The antibody Fv in this design covers a largely helical surface on a four helix bundle protein from Flavobacterium, where aromatic and aliphatic side chains lie among polar ones.

Target sequence: MENDLEILFRKAASLQEEMRLIFKRNNLKSTQLKYLSKAEFDQWMNLHNESIILTKKISKLISQKA

Starting heavy and light chains: VH: QVQLVQSGAEVKKPGSSVKVSCKASGGTFNTFAVSWVRQAPGQGLEWMGWIFPRIGYTNYAQKFQGRVIITADESSNTAYMELNSLKSEDTAVYYCAKGDKSLGDDNNYFDRFTLAIWGQGTMVTVSS VL: DIVLTQTPLSLPVSLGDQASISCRSSQSLLSFNGEIQLHWYLQKPGQSPKLLIYKVSNRASGVPDRFSGSGSGTDFTLKISRVEAEDLGVYFCSQVDSYPRITFGAGTKLELK

Computed backbone of the complex, before any changes:
């Protein structure tokens, strides 16, 4: 249980770093989605969707040991 | 509202350890992280680490990794911070702090790290 | 680690003045669903820190509306429209990163001229 949660926290951090790096290598701020290429936007969107799902999963796991 | 009540001031010699307690009163820690934050005299705030008391999961600031141990005992509603190999530079007020359910979205765990409720602080003095 | 740089470090004011405190982060702060984990705390002399503003612009319970926060990316601002004696103290910005880890700015001392 704790080992599983540690893995999920590390994955969540990795997803956020990957999304940040997409902006960084284009010299863009993280608010400038419209300036990404289509390929980069699609990549970012996939990471973003995965991050949302993972965040909800982590949040639920933290609450479940009530 | 939950209140955080900390153990009393301590005077320690270099090389020893200290363990500060933080008890939740008027409620429980629930699903919120409890952070430990220190403040040397006349200085700013320095985050040391957090624990989720219900599940025992911890994360430490890199500076304190290997010297700090944060624990919790849910049955007594108490969290602990132990700092080992004390040096004079560790002289500080040590705070515990936690989030509050009114501040965030249950589906976003990042909201559980906002430091809404603070203990009164524990002065730890390290001198020869 | 994300470094938060506060300016000014000391802000002398007269009561009734408007005050503005800046917090700049070393990299763009995490944004999840449009919400940024950038918070402001006030520490009055001899007291524990107290949450003032959370997630950039939300006032904590009991915080007067003369306090406002704004910003995005790397640049964040706390404003006090009319400083009162009870507002004196040290203001800290803070952020929660992706790991999650917490860092604080060095603080801004709001004090009388």
């Amino acid at each position: 249980m704790e080992n599983d949660l540690e893995i999920l926290f590390r994955k969540a951090a990795s997803l956020q770093e990957e999304m940040r790096l997409i902006f960084k290598r284009n010299n863009l701020k993280s608010t400038q989605l419209k300036y990404l290429s289509k390929a980069e936007f699609d990549q970012w969107m996939n990471l973003h969707n995965e991050s949302i799902i993972l965040t909800k999963k982590i949040s639920k796991l933290i609450s479940q040991k009530a | 509202q939950v209140q955080l009540v900390q153990s009393g001031a301590e005077v320690k010699k270099p090389g020893s350890s200290v363990k500060v307690s933080c008890k939740a009163s008027g409620g429980t820690f629930n699903t919120f992280a409890v952070s430990w934050v220190r403040q040397a005299p006349g200085q700013g705030l320095e985050w040391m680490g957090w624990i989720f008391p219900r599940i025992g999961y911890t994360n430490y600031a890199q500076k304190f990794q290997g010297r700090v141990i944060i624990t919790a005992d849910e049955s007594s509603n108490t969290a602990y911070m132990e700092l080992n190999s004390l040096k004079s530079e560790d002289t500080a007020v040590y705070y515990c702090a936690k989030g509050d359910k009114s501040l965030g979205d249950d589906n976003n765990y990042f909201d559980r790290f906002t430091l809404a409720i603070w203990g009164q602080g524990t002065m730890v003095t390290v001198s020869s | 680690d994300i470094v938060l740089t506060q300016t000014p470090l000391s802000l002398p004011v007269s009561l009734g003045d408007q005050a503005s405190i800046s917090c700049r982060s070393s990299q763009s702060l995490l944004s999840f669903n449009g919400e940024i984990q950038l918070h402001w705390y006030l520490q009055k002399p001899g007291q524990s820190p107290k949450l003032l503003i959370y997630k950039v612009s939300n006032r904590a319970s009991g915080v007067p509306d003369r306090f406002s926060g704004s910003g995005s990316g790397t640049d964040f601002t706390l404003k006090i429209s009319r400083v009162e004696a009870e507002d004196l103290g040290v203001y800290f910005c803070s952020q929660v990163d992706s790991y999650p880890r917490i860092t604080f700015g060095a603080g801004t001392k709001l004090e009388l001229k």

Numbering runs sequentially along each chain, without an antibody numbering scheme. Every structure and outcome here comes from a model's prediction, and none from a laboratory measurement.

What happens with lysine in place of heavy Gly56, a CDR-H2 residue that grazes target Glu2?

Prediction: Computed binding goes up, and this variant becomes the current lead. The lysine makes no steady contact, though the light chain gains some with target Ala12 and Arg20. Long-range attraction to nearby acidic residues is possible but unproven.

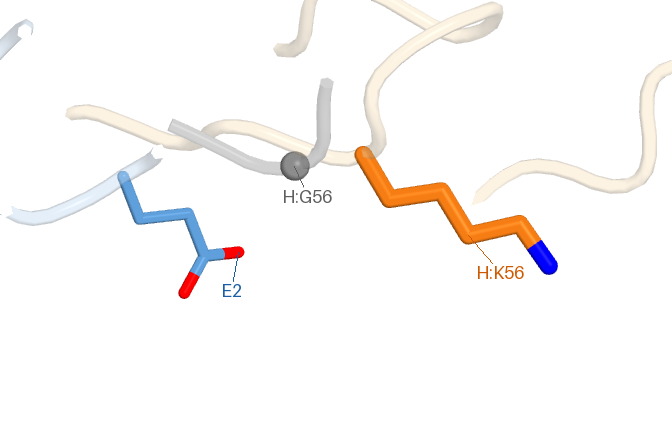
Lysine in place of heavy Gly56 near target Glu2, with the old side chain gray, the new orange and the target blue. Here and below, any dashes link polar atoms that lie close in one sampled model; the discussion ignores those that don't recur across predictions.

Can leucine serve in place of heavy Arg112, which in CDR-H3 lies against target Ile62 and hydrogen-bonds to Ser63?

Prediction: Computed binding goes down. Leucine still meets Ile62 but cannot hydrogen-bond through its side chain, suggesting that packing alone is insufficient here.

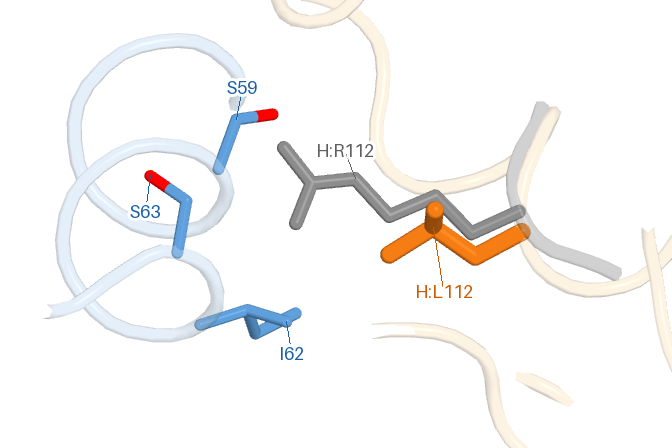
Leucine in place of heavy Arg112, with target Ser59, Ile62 and Ser63.

What about glutamate in place of light Leu30, with histidine in place of light Phe32? Both CDR-L1 residues touch target Gln16, and the leucine also covers Met19 and Arg20.

Prediction: The pair sends computed binding down. Histidine reaches target Met19 and hydrogen-bonds to His48 and Ser51, while glutamate only brushes target Ser30. Lost hydrophobic packing may be the cost, though neither substitution is tested alone.

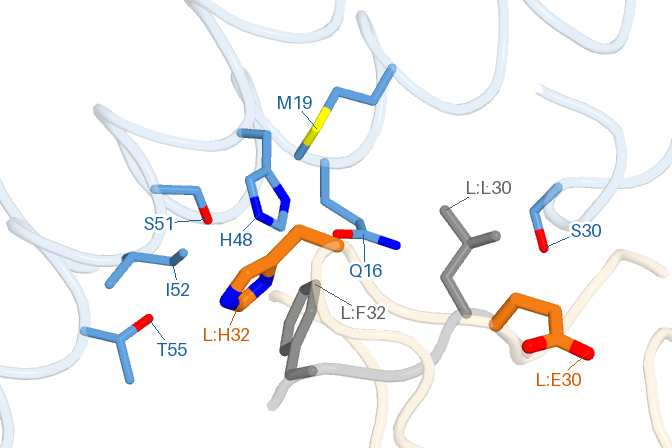
Glutamate at light 30 and histidine at light 32 near target Gln16, Met19 and His48, with the old binder overlaid on the new pose.

Suppose we put valine in place of both heavy Tyr57, which rests on target Glu2, Leu5 and Phe9, and light Gln27, which hydrogen-bonds to target Arg20?

Prediction: Computed binding holds about level, so the lead stands. The valines keep only packing against Glu2 and Arg20, respectively. Heavy Ile55 gains contact with target Ile62, perhaps compensating.

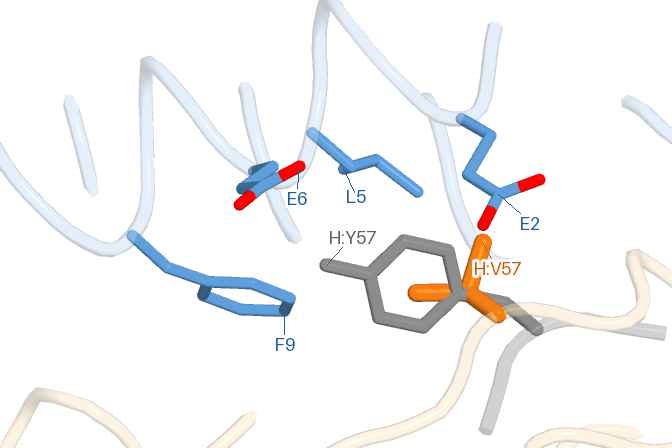
Valine in place of heavy Tyr57, with target Glu2, Leu5, Glu6 and Phe9.

How does tryptophan fare in place of heavy Arg54, which leans on target Lys65 from CDR-H2?

Prediction: Down goes computed binding. Tryptophan keeps Lys65, packs against target Ile62 and hydrogen-bonds to its backbone, but light Leu30 and Ser98 lose contacts. The rigid ring may disturb the fit elsewhere.

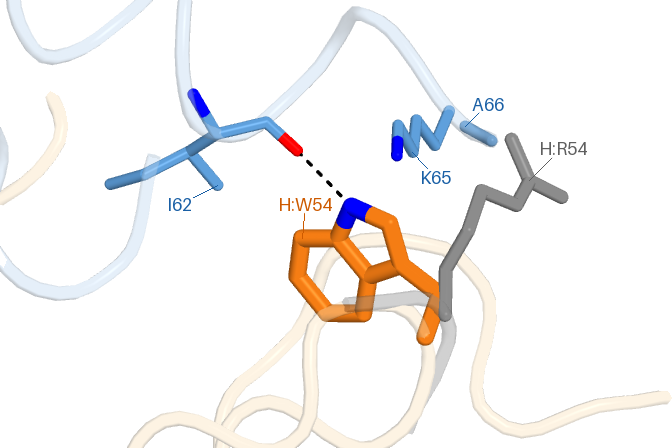
Tryptophan in place of heavy Arg54, with target Ile62, Lys65 and Ala66.

What follows from tyrosine in place of heavy Asn107, plus phenylalanine in place of light Pro100? The asparagine's backbone hydrogen-bonds to target Ser59, and the CDR-L3 proline sits on target Phe9.

Prediction: Computed binding goes down sharply, and no reliable pose emerges. Either ring might crowd the interface; this variant cannot separate them.

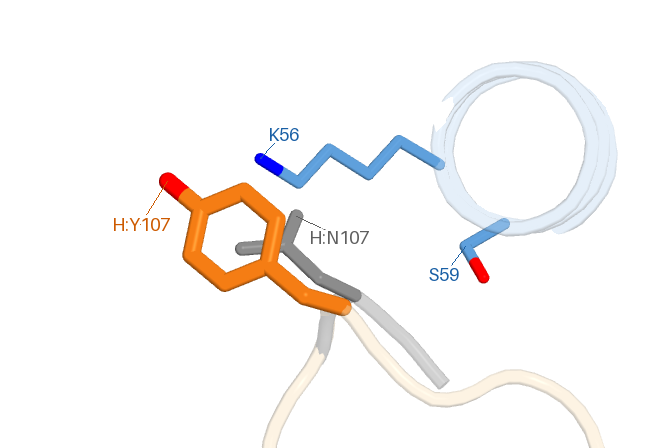
Tyrosine in place of heavy Asn107 near target Lys56 and Ser59, overlaid on the earlier pose.

Does glutamate in place of heavy Asp106, a CDR-H3 residue just skimming target Ser59, matter?

Prediction: Computed binding is essentially unchanged, and we keep the aspartate. Glutamate has the same charge and marginal contact, which probably explains the indifference.

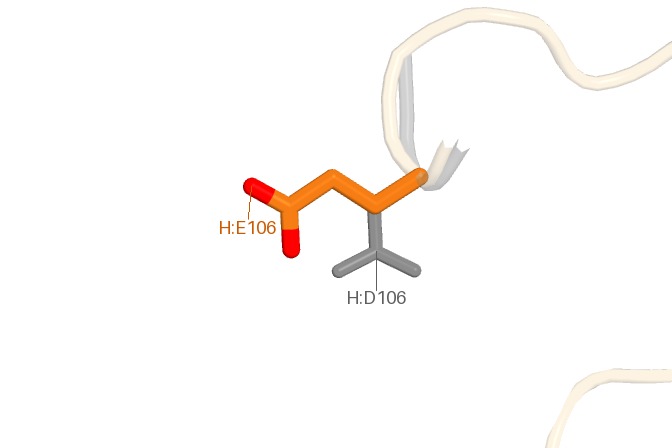
Glutamate in place of heavy Asp106, with no target residue near enough to draw.

And threonine in place of heavy Arg54, the neighbor of target Lys65?

Prediction: Computed binding goes far down, with the antibody's placement left uncertain. Since tryptophan also loses here, arginine's flexible reach or charge may matter, although its one contact hardly explains so large a drop.

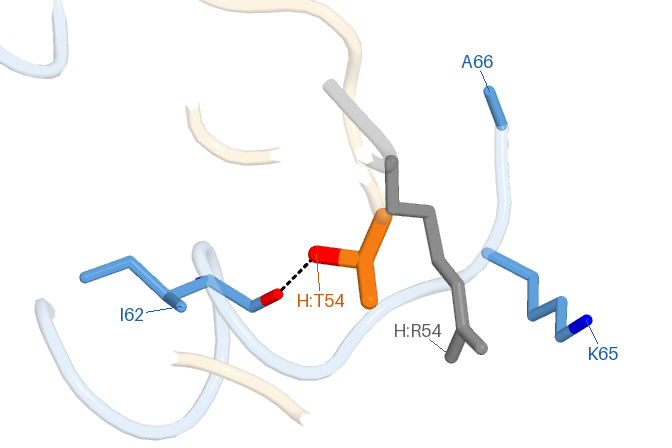
Threonine in place of heavy Arg54, with target Ile62, Lys65 and Ala66.

What does leucine do in place of light Ser28, which hydrogen-bonds to target Ser30 and, through its backbone, to Arg20?

Prediction: Computed binding goes up, giving a new lead. Leucine keeps the backbone bond and nestles against target Phe23, Lys29 and Thr31, while light Leu30 also gains Phe23 and Thr31. Together the leucines seem to form a hydrophobic cluster.

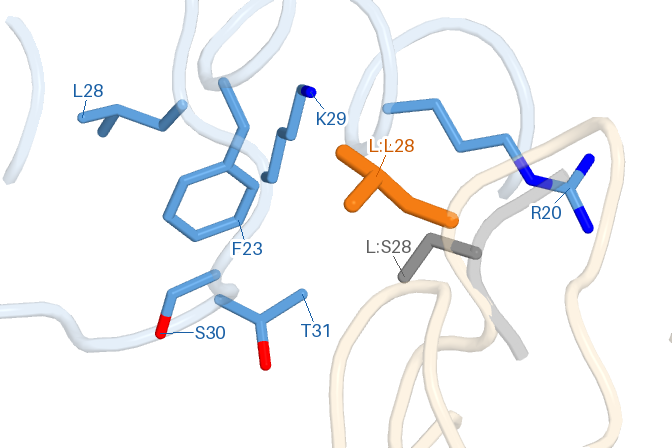
Leucine in place of light Ser28, with target Arg20, Phe23, Lys29 and Thr31.

How about tryptophan in place of heavy Phe52, which presses on target Ile62 from CDR-H2?

Prediction: This takes computed binding down. The larger ring adds target Phe9, yet light Leu30 loses target Thr31 and light Ser98 loses packing on target Gln16. Added bulk may again unsettle the light chain.

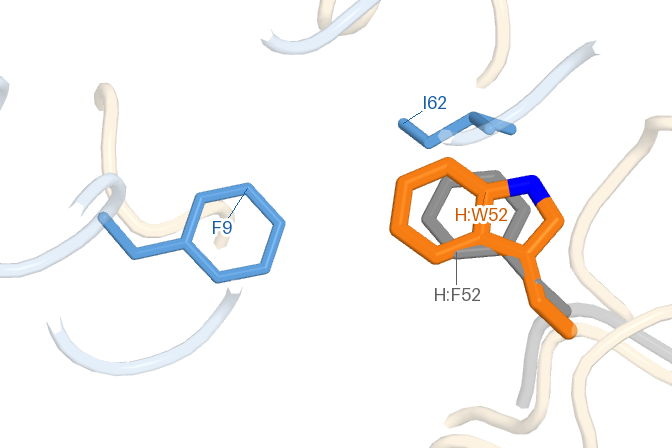
Tryptophan in place of heavy Phe52, with target Phe9 and Ile62.

What if phenylalanine alone goes in place of light Pro100, against target Phe9?

Prediction: Computed binding goes steeply down, and the model cannot place the antibody with confidence. This substitution could account for the earlier pair's drop by itself. Proline's compactness or its restraint of the loop is probably needed.

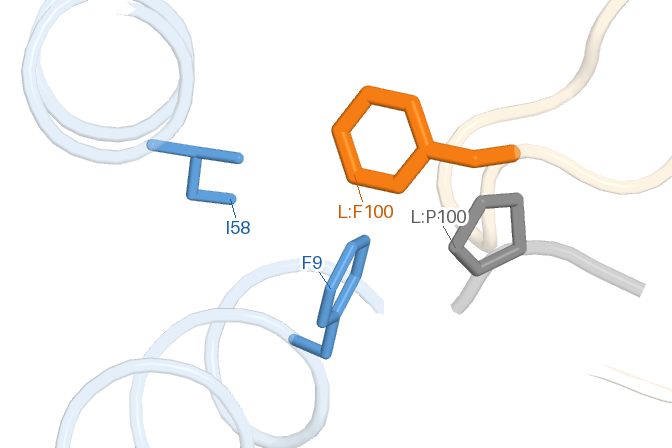
Phenylalanine in place of light Pro100, with target Phe9 and Ile58.

What comes of threonine in place of light Leu28, with valine in place of light Asn33? The leucine contacts target Arg20, Phe23, Lys29 and Thr31; the asparagine scarcely meets target His48 and Ile52.

Prediction: Computed binding goes down. Valine finds target Ser51 and Thr55, and light Phe32 gains contacts, but threonine merely grazes Arg20 and light Leu30 loses target Met19 and Phe23. Breaking up the leucine cluster is a plausible cause.

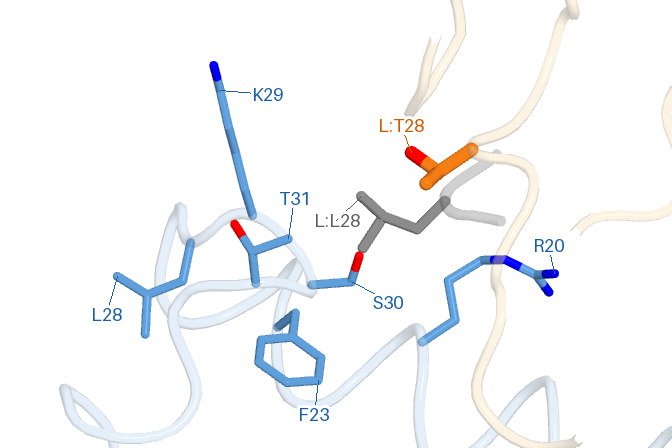
Threonine in place of light Leu28, with target Arg20, Phe23, Lys29 and Thr31.

Now what about serine in place of light Leu28, beside target Phe23, and phenylalanine in place of light Tyr99, which spans target Phe9, Arg10 and Ala13?

Prediction: Computed binding goes down by a wide margin. Serine retains just the backbone bond to target Arg20, phenylalanine just Ala13, and light Leu30 sheds contacts. An earlier lead carried this serine, so losing the tyrosine hydroxyl probably contributes too.

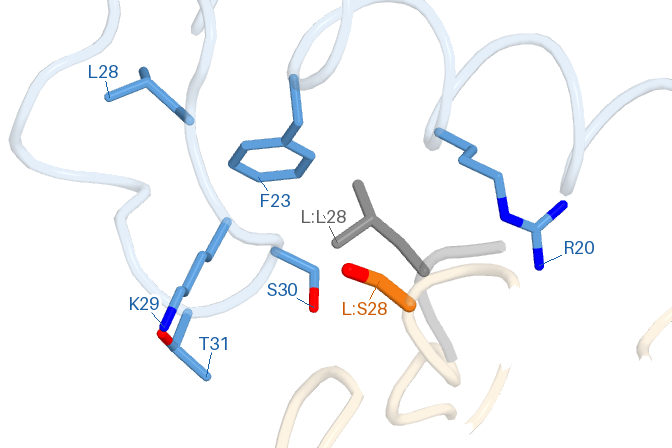
Serine in place of light Leu28, with target Arg20, Phe23, Lys29 and Thr31.

Where does glutamine in place of heavy Asn107, with leucine in place of light Ser98, leave us? The asparagine's backbone bonds to target Ser59; the serine packs against and hydrogen-bonds to target Ala12 and Gln16.

Prediction: Up goes computed binding, and both substitutions join the lead. The pose shifts, with glutamine adding a hydrogen bond to target Ser63 and leucine keeping the packing and a backbone bond to Gln16. Longer polar reach and nonpolar burial could each help, so neither gets sole credit.

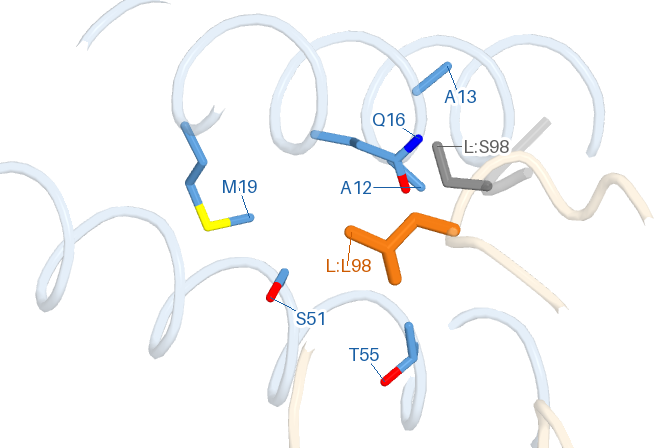
Leucine in place of light Ser98, with target Ala12, Ala13, Gln16 and Met19.

Can phenylalanine work in place of heavy Tyr109, whose ring extends from CDR-H3 onto target Phe9, Thr55 and Ile58?

Prediction: Computed binding goes down drastically, and no dependable pose remains. Only a hydroxyl is removed, so it appears important, although the packing contacts do not reveal why.

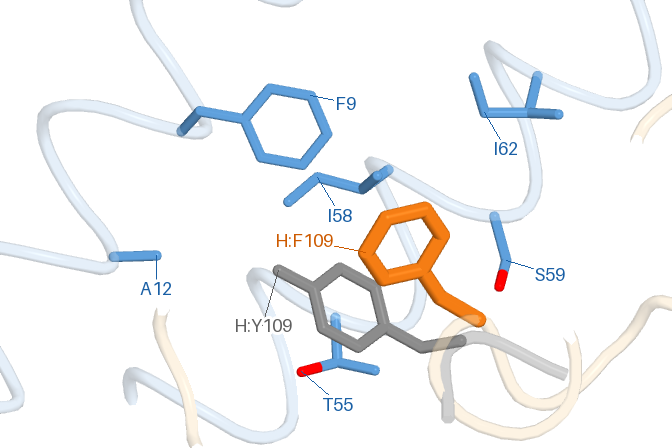
Phenylalanine in place of heavy Tyr109, with target Phe9, Thr55 and Ile58.

What about arginine in place of heavy Gln107, which hydrogen-bonds to target Ser63 and, by its backbone, to Ser59?

Prediction: Computed binding stays about the same, and glutamine remains. Arginine keeps the backbone bond but loses Ser63, suggesting that the latter bond is dispensable.

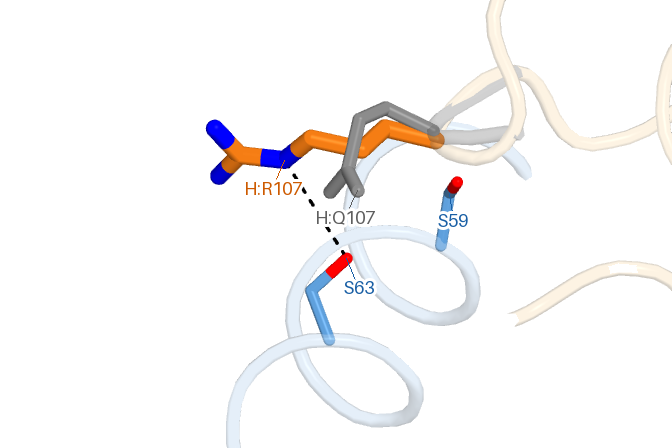
Arginine in place of heavy Gln107, with target Ser59 and Ser63.

The best design overall carries heavy Lys56 and Gln107 with light Leu28 and Leu98. Its computed binding is far above the starting design's, and its interface is confidently predicted.

Final sequences: VH: QVQLVQSGAEVKKPGSSVKVSCKASGGTFNTFAVSWVRQAPGQGLEWMGWIFPRIKYTNYAQKFQGRVIITADESSNTAYMELNSLKSEDTAVYYCAKGDKSLGDDQNYFDRFTLAIWGQGTMVTVSS VL: DIVLTQTPLSLPVSLGDQASISCRSSQLLLSFNGEIQLHWYLQKPGQSPKLLIYKVSNRASGVPDRFSGSGSGTDFTLKISRVEAEDLGVYFCSQVDLYPRITFGAGTKLELK

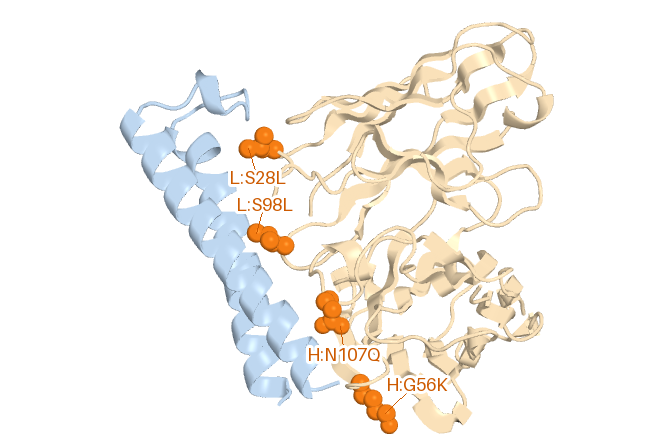
The final complex, with the target pale blue, the binder pale orange and the changed side chains as orange spheres.

So what does this target want? Around target Phe9, the predictions favor compact light Pro100 and tyrosine at heavy 109, and probably at light 99. Near target Ile62 they favor heavy Phe52 and Arg54, with heavy Arg112 donating hydrogen bonds to target Ser59 and Ser63. They also favor leucines at light 28 and 30, which in the final pose cover target Leu33, Trp44, Met19 and His48. Light Leu98 against target Ala12 and Gln16 is supported only in combination with heavy Gln107, and heavy Lys56 helps without a steady contact. Heavy 106 and 107 tolerate some variation.

The predictions argue against larger rings at heavy 52 or light 100, tryptophan or threonine at heavy 54, leucine at heavy 112, removal of the heavy Tyr109 hydroxyl and, less certainly, polar replacements for the CDR-L1 leucines. An added local contact is a poor guide when the rest of the interface loses its fit.